Q: The target is a PqqD family protein from Coprococcus catus: MKKIKQFAMKKIADDYILIPRYETAEEMSDVITLSETAAYIYQLVDQCETIAELTEQVSRYYHIDAAVIAADIEETLHQLAAAGLITLSS

The starting antibody Fv is: VH: EVKLEESGAELVRPGASVTLSCAASGYTFVNYNLHWVKQPPVGGLEWIGTLAPVFDKRAYNQNFKGRATLTADKSSSTAYMELRSLTSEDSAVYYCTRQFENEDFDLPVSPFAYWGQGTSVTVSS VL: DIQMTQSPSSLSASLGGKVTITCQSSQDISKYLGWYQHKPGKGPRLLIHYASNLAPDIPSRFSGSGSGRDYSFSISNLEPEDTATYYCLQDDNLPLTFGAGTKLELK

Predicted starting complex, target first:
């Protein structure tokens, strides 16, 4: 798992805004908004080598058994990948 | 300001059920876990269970599994705990509590950062 | 289940003094431990999280330390409002478990 681009992340109200570090008017118009859960998972991507490791950290954060949330975590990772924020490798 | 407003005191008979509510305000309800904690008249605090609204998932202390049900109404930002088959041992103050936020995501967060005022439940024969 | 052994069960101390309370877990909890203050008629209050980090708006006279199985909590420059029961909580594994508590009285 790897992040695709460098972004500055800022919390605005209830959302997390990802702003590309490179400046163009068109790049600035591509602001990406994440929920808190998606932002937390996104921050873990570079800290974990496997989905299982990431799922264990999310499990501790939410105090819910990893097996109970594993499918939700995988779905979020696929959504982040589809949004072009991460790559999923094996 | 984060606020957790719990329902009023309950006087119930043994064998009955009770449903306690915790109305949350000052934050986005789905973003943070809520927990329920029991304070009996004698003894220490006991965790009952956790509701993770973002996943619609729950965890329960084995001592309460099968008797406690945690639910929520996201449209009203209100969490509920139903406790069934009450005995005198269930007489206690029951708290709802919200996890701490970690804005930098660098540190683990405490599960019990913000607390309601507590709901007193008295089970009398 | 992780058992939390909290000591002492009660203590008395003088204003302006210092007290130390300990918790020992039945297994390594990797600093997943918090300290709480509880006064009658109020909800508990988070003081310390992740073993040593002050919660927002908590005075620095409160402190925590420890790792592995052994954790300490201290209050310096004791004030009258510090009269309360104090609990540790481990949040490393389910079920979440509290210590039995320490009742602090000021003379």
């Amino acid at each position: 798992m790897k992040k695709i681009k460098q972004f500055a992340m800022k919390k605005i109200a209830d959302d997390y805004i990802l702003i590309p570090r490179y400046e163009t008017a068109e790049e600035m118009s591509d602001v990406i908004t994440l929920s808190e859960t998606a932002a937390y998972i996104y921050q873990l991507v570079d800290q974990c080598e496997t989905i299982a490791e990431l799922t264990e950290q999310v499990s501790r954060y939410y105090h819910i058994d990893a097996a109970v949330i594993a499918a939700d975590i995988e779905e979020t990772l696929h959504q982040l990948a589809a949004a072009g924020l991460i790559t999923l490798s094996s | 300001e984060v606020k957790l407003e719990e329902s009023g005191a309950e006087l119930v008979r043994p064998g009955a059920s009770v449903t306690l509510s915790c109305a949350a305000s000052g934050y986005t309800f789905v973003n943070y876990n809520l927990h329920w904690v029991k304070q009996p008249p004698v003894g220490g605090l006991e965790w009952i269970g956790t509701l993770a609204p973002v996943f619609d998932k729950r965890a329960y202390n084995q001592n309460f599994k099968g008797r406690a049900t945690l639910t929520a109404d996201k449209s009203s930002s209100t969490a509920y705990m139903e406790l069934r088959s009450l005995t005198s041992e269930d007489s206690a103050v029951y708290y709802c509590t919200r996890q701490f936020e970690n804005e930098d995501f660098d540190l683990p967060v405490s599960p019990f950062a913000y607390w309601g005022q507590g709901t007193s439940v008295t089970v009398s024969s | 289940d992780i058992q939390m052994t909290q000591s002492p069960s009660s203590l008395s101390a003088s204003l302006g003094g210092k007290v130390t309370i300990t918790c020992q877990s039945s297994q390594d909890i990797s600093k997943y431990l918090g300290w709480y203050q509880h006064k009658p008629g109020k909800g508990p209050r988070l003081l310390i999280h992740y073993a040593s980090n002050l919660a927002p708006d908590i005075p620095s006279r409160f402190s925590g330390s420890g790792s592995g199985r052994d954790y300490s909590f201290s209050i310096s420059n004791l004030e009258p409002e510090d009269t309360a029961t104090y609990y540790c909580l481990q949040d490393d594994n389910l079920p979440l478990t509290f210590g039995a508590g320490t009742k602090l009285e000021l003379k």

A: Every structure and binding outcome here is computed, not measured. Numbering is sequential along each chain; H: and L: mark the antibody's heavy and light chains, and unprefixed residues are the target's.

Q: H:Tyr32 hydrogen-bonds to Glu36. Is H:Y32A an upgrade or a downgrade?

A: Neither; a predicted sideways move. Alanine loses the contact, which suggests this bond is dispensable.

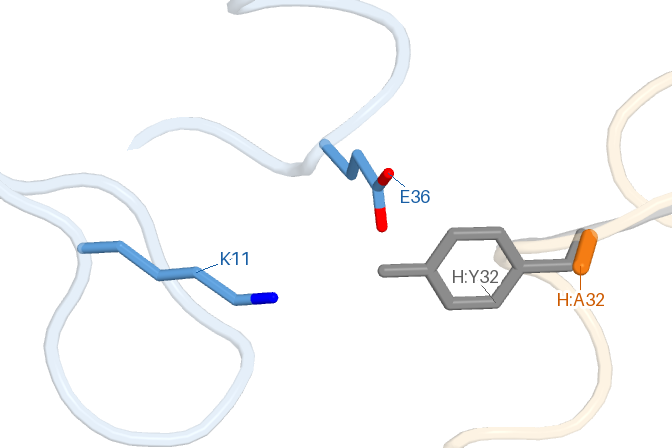
H:Y32A near Lys11 and Glu36, with the old side chain gray, the new one orange and target residues blue. These views use one predicted model apiece and draw its polar contacts as dashes; the text goes by what most predictions agree on, which may be fewer bonds.

Q: H:Phe105 lies against Tyr16, Glu36, Ala39, Tyr40 and Gln43, and L:Leu94 against His63. Does H:F105N + L:L94K hold on as well?

A: No, far less well in the prediction, and no reliable pose emerges. Small, polar asparagine may fill the ring's site poorly, but either swap could be responsible.

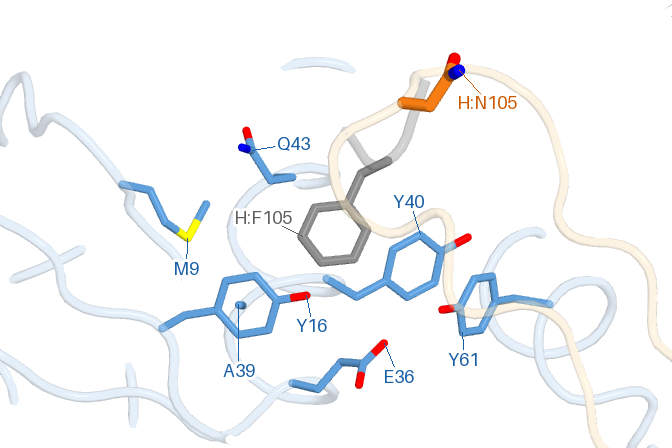
H:F105N laid onto the earlier pose, near Tyr16, Ala39 and Tyr40.

Q: Could L:L94R, replacing that leucine beside His63, cost some grip?

A: No, the predicted grip tightens, and this becomes the parent sequence. Arginine hydrogen-bonds to the His63 backbone, touches Ile64 and forms a salt bridge with Asp65. Its reach and charge probably suit this acidic loop.

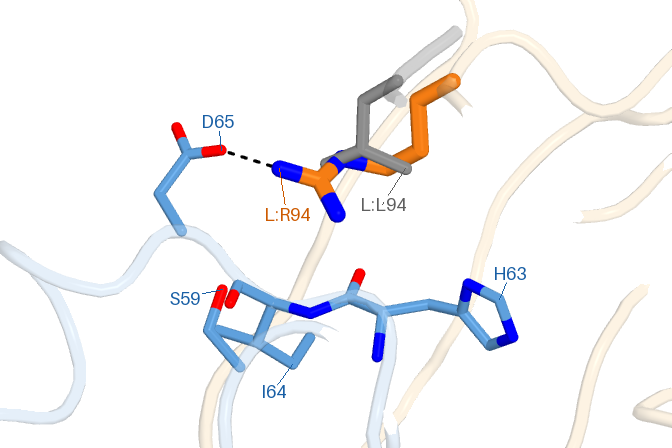
L:L94R with His63, Ile64 and Asp65.

Q: H:Thr28 grazes Asp14, while H:Phe100 has no lasting target contact. What does H:T28N + H:F100A do to the complex?

A: It strengthens the modelled complex, and both swaps stay. Asparagine still only grazes Asp14 and alanine makes no steady contact, so the contacts don't explain the gain.

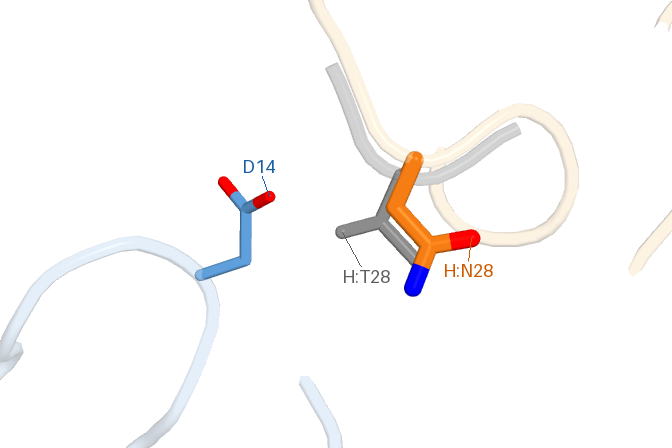
H:T28N beside Asp14.

Q: H:Leu34, H:Leu107 and L:Asn93 lack steady target contacts. Is H:L34V + H:L107E + L:N93K an upgrade or a downgrade?

A: Neither, as computed, so the parent sequence stands. Valine and glutamate engage nothing, and lysine sits near the like-charged Arg60.

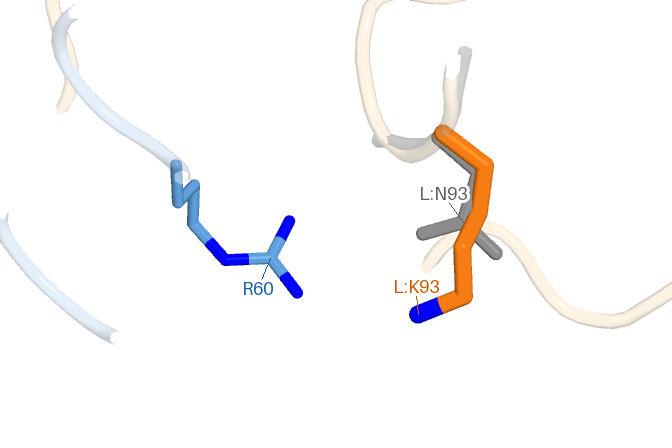
L:N93K near Arg60.

Q: H:Tyr32 now hydrogen-bonds to Lys11 and Glu36, H:Asn33 to the Tyr62 backbone, and L:Arg94 pairs with Asp65. Does H:Y32G + H:N33E + L:R94L hold on as well?

A: Yes, about as well in the model, though it isn't kept. Those polar links vanish, but glutamate rests on Tyr62 and leucine on His63 and Ile64. New packing elsewhere, including H:Thr50 on Ile64, may compensate.

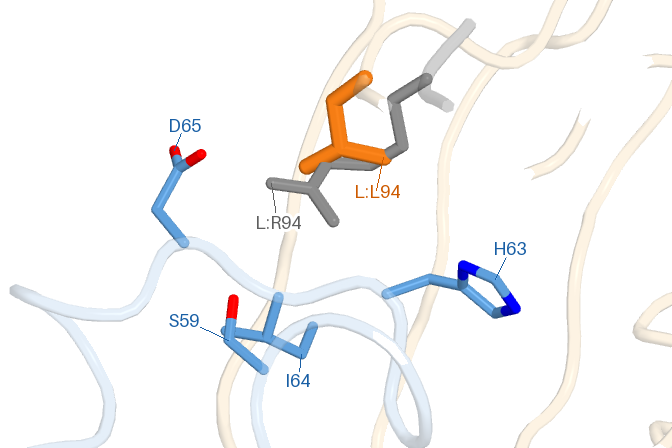
L:R94L with His63, Ile64 and Asp65.

Q: L:Tyr32 leans on Arg60, and L:Leu96 brushes His63. Could L:Y32W + L:L96G cost some grip?

A: Yes, the predicted grip loosens sharply, leaving no trustworthy pose. Tryptophan might crowd Arg60, or glycine might leave a cavity.

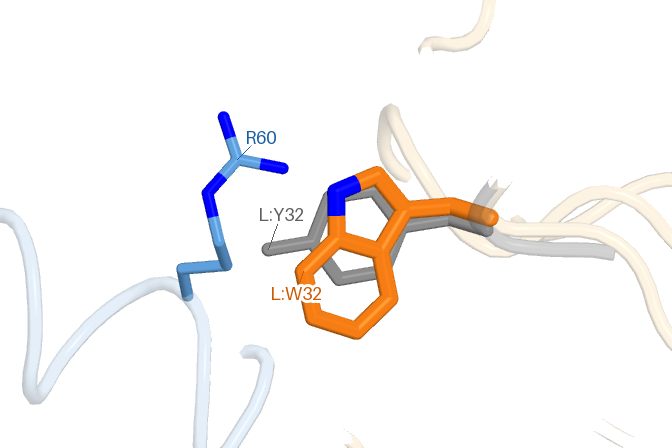
L:Y32W laid onto the earlier pose, beside Arg60.

Q: H:Phe55 nestles among Thr37, Val58, Tyr62, Ile69, Asp72 and Ile73, and H:Gln99 hydrogen-bonds to Tyr61. What does H:F55M + H:Q99L do to the complex?

A: It weakens it, by prediction. Methionine keeps Tyr62, Ile69 and Asp72 but misses the rest, while leucine trades the hydrogen bond for packing on Tyr61 and Tyr62. A flexible chain may fill this largely hydrophobic pocket less well than a ring, though both swaps could contribute.

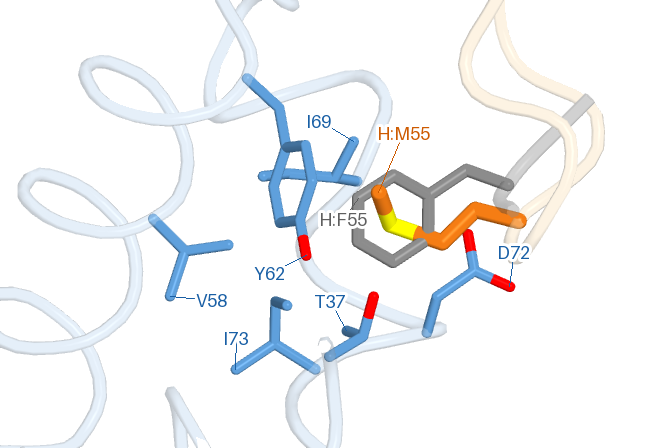
H:F55M among Thr37, Val58, Tyr62, Ile69 and Ile73.

Q: H:Phe55 fills that pocket, H:Phe105 covers Met9, Tyr16, Ala39, Tyr40 and Gln43, and H:Pro111 skims His63. Is H:F55I + H:F105I + H:P111D an upgrade or a downgrade?

A: A large predicted downgrade, with the pose uncertain. Branched isoleucine may not replace either flat ring, and losing proline could reshape the loop.

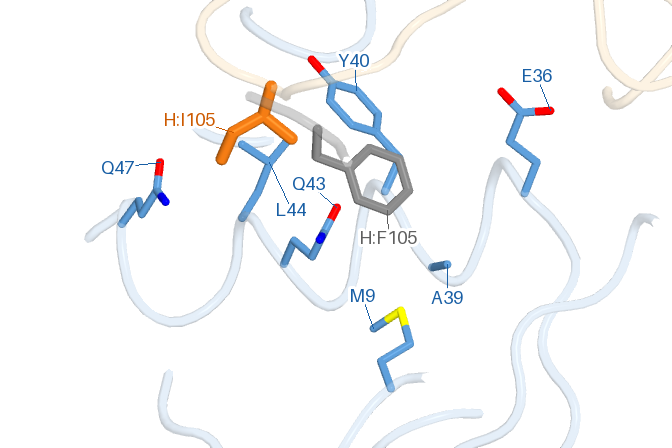
H:F105I near Met9, Ala39, Tyr40 and Gln43.

Q: H:His35 makes glancing contact with His63. Does H:H35L hold on as well?

A: No, it is expected to hold less well. Leucine loses that contact. So light a touch hardly explains the drop; histidine may help support the neighbouring antibody loops.

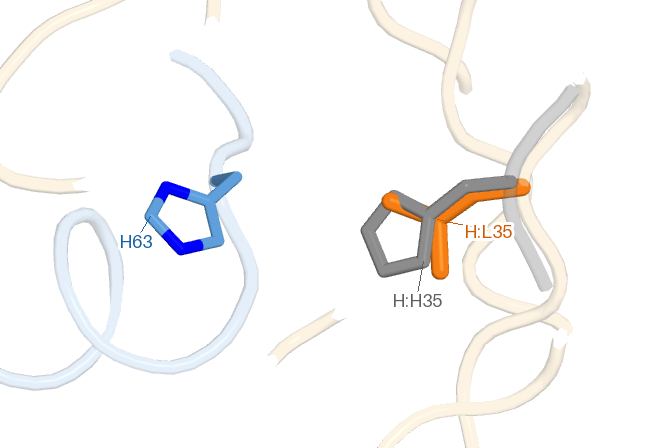
H:H35L near His63.

Q: H:Pro111 skims His63, and L:Arg94 engages His63, Ile64 and Asp65. Could H:P111Q + L:R94Y cost some grip?

A: Yes, the modelled grip loosens greatly, without a dependable pose. Tyrosine cannot form the salt bridge, but the earlier variant with leucine there coped, so ring bulk or the lost proline seems likelier.

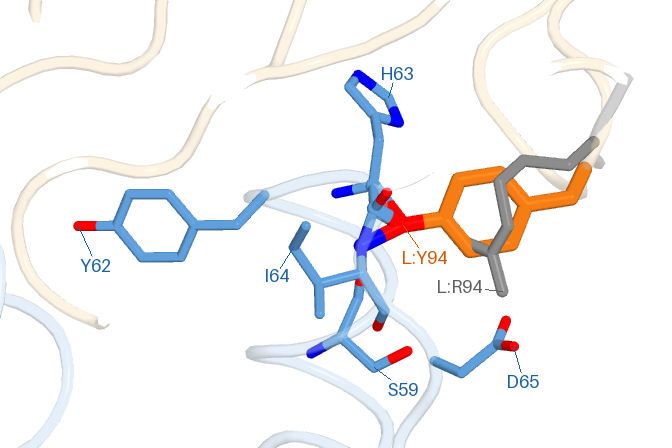
L:R94Y near His63, Ile64 and Asp65.

Q: L:Asn93 has no steady target contact. What does L:N93K alone do to the complex?

A: Nothing notable in the prediction, and the parent sequence stays. Lysine again lies near Arg60, where any repulsion is apparently mild.

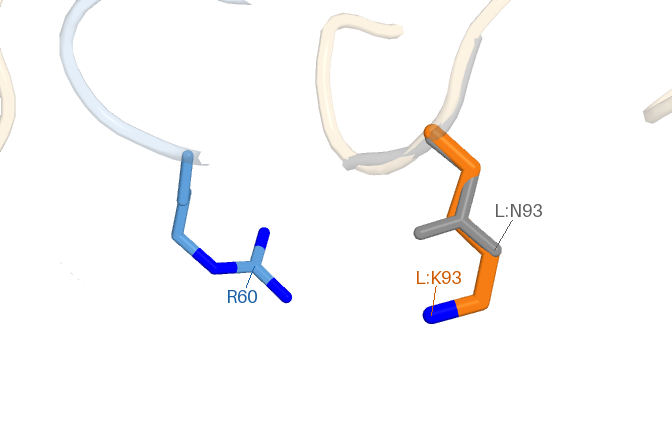
L:N93K beside Arg60.

Q: H:Asn28 grazes Asp14, while H:Leu34 and L:Asn93 make no lasting contact. Is H:N28R + H:L34V + L:N93K an upgrade or a downgrade?

A: A predicted upgrade, and all three swaps enter the parent sequence. Arginine packs on Asp14, hydrogen-bonds to it through the backbone and forms a salt bridge with Asp15. Valine and lysine stay off the target. Charge pairing is a plausible reason, but this round doesn't isolate it.

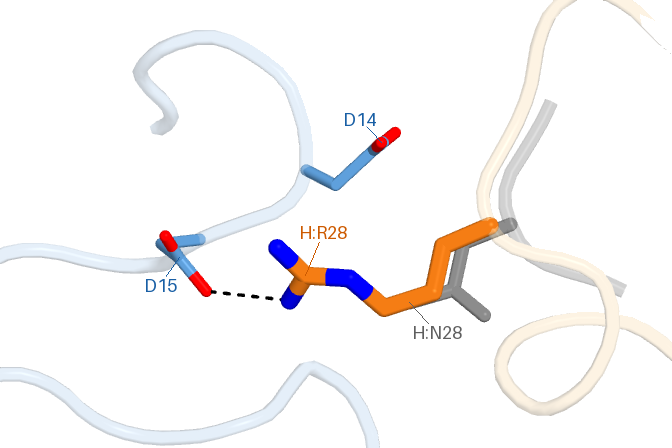
H:N28R with Asp14 and Asp15.

Q: H:Arg28 pairs with Asp15, and L:Arg94 with Asp65. Does H:R28K + L:R94E hold on as well?

A: No, far less well, as modelled. Lysine keeps the Asp15 salt bridge but loses the Asp14 hydrogen bond. Glutamate loses the His63 hydrogen bond and puts negative charge beside Asp65. That repulsion is the likelier cause, though the swaps come together.

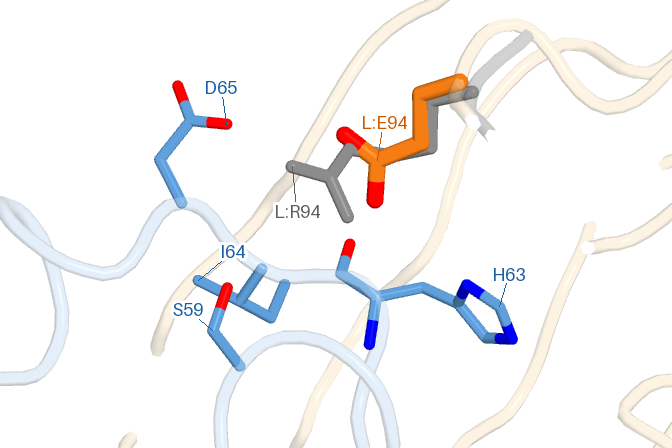
L:R94E near His63, Ile64 and Asp65.

Q: H:Arg28 engages Asp14 and Asp15, H:Tyr32 bonds to Lys11 and Glu36, and H:Leu107 has no steady contact. Could H:R28N + H:Y32V + H:L107E cost some grip?

A: No, the predicted grip stays about the same, and the parent sequence is retained. Asparagine touches only Asp14; valine and glutamate engage nothing. A new salt bridge from H:Glu101 to Lys11 may offset the losses, so H:Arg28 looks replaceable here.

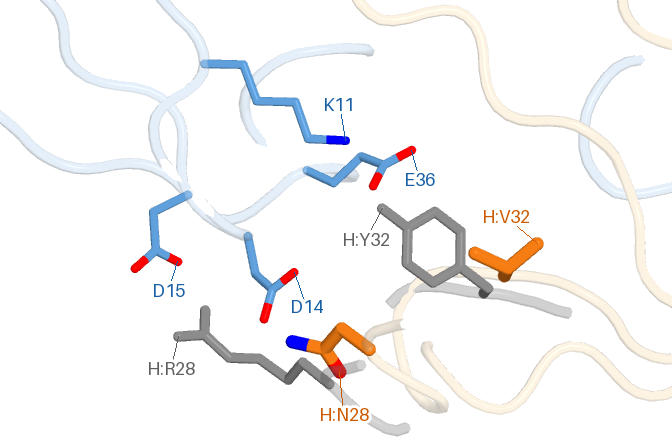
H:R28N + H:Y32V near Lys11, Asp14, Asp15 and Glu36.

Q: Which design is best overall?

A: The one from round 13, which differs from the start by H:T28R + H:L34V + H:F100A + L:N93K + L:L94R. It is predicted to bind far better, with moderate confidence in the interface.

Its sequence is: VH: EVKLEESGAELVRPGASVTLSCAASGYRFVNYNVHWVKQPPVGGLEWIGTLAPVFDKRAYNQNFKGRATLTADKSSSTAYMELRSLTSEDSAVYYCTRQAENEDFDLPVSPFAYWGQGTSVTVSS VL: DIQMTQSPSSLSASLGGKVTITCQSSQDISKYLGWYQHKPGKGPRLLIHYASNLAPDIPSRFSGSGSGRDYSFSISNLEPEDTATYYCLQDDKRPLTFGAGTKLELK

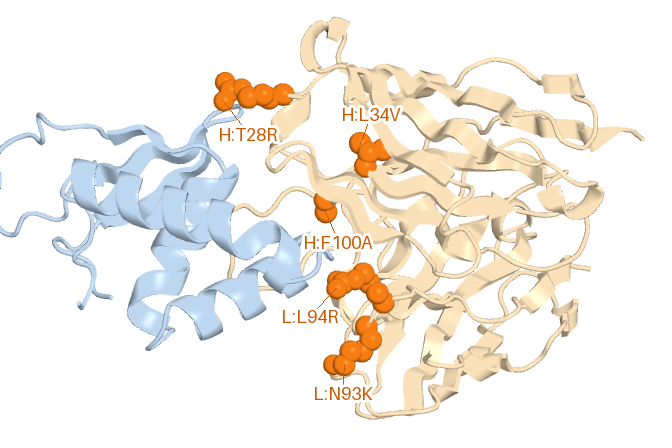
The final complex, target pale blue and binder pale orange, with changed side chains as orange spheres.

Q: What does this target want from a binder?

A: The predictions favor aromatic rings at H:Phe55, in the pocket around Tyr62 and Ile69, and at H:Phe105, against Tyr16 and Tyr40, though neither is swapped alone. They favor arginine at L:94 facing Asp65, the one gain traced to a single swap, and more tentatively at H:28 facing Asp15. H:Tyr32 and L:Asn93 tolerate change.

They argue against leucine in place of H:His35 and, from combined swaps only, against glutamate or tyrosine at L:94, losing either phenylalanine or H:Pro111, and pairing tryptophan at L:32 with glycine at L:96.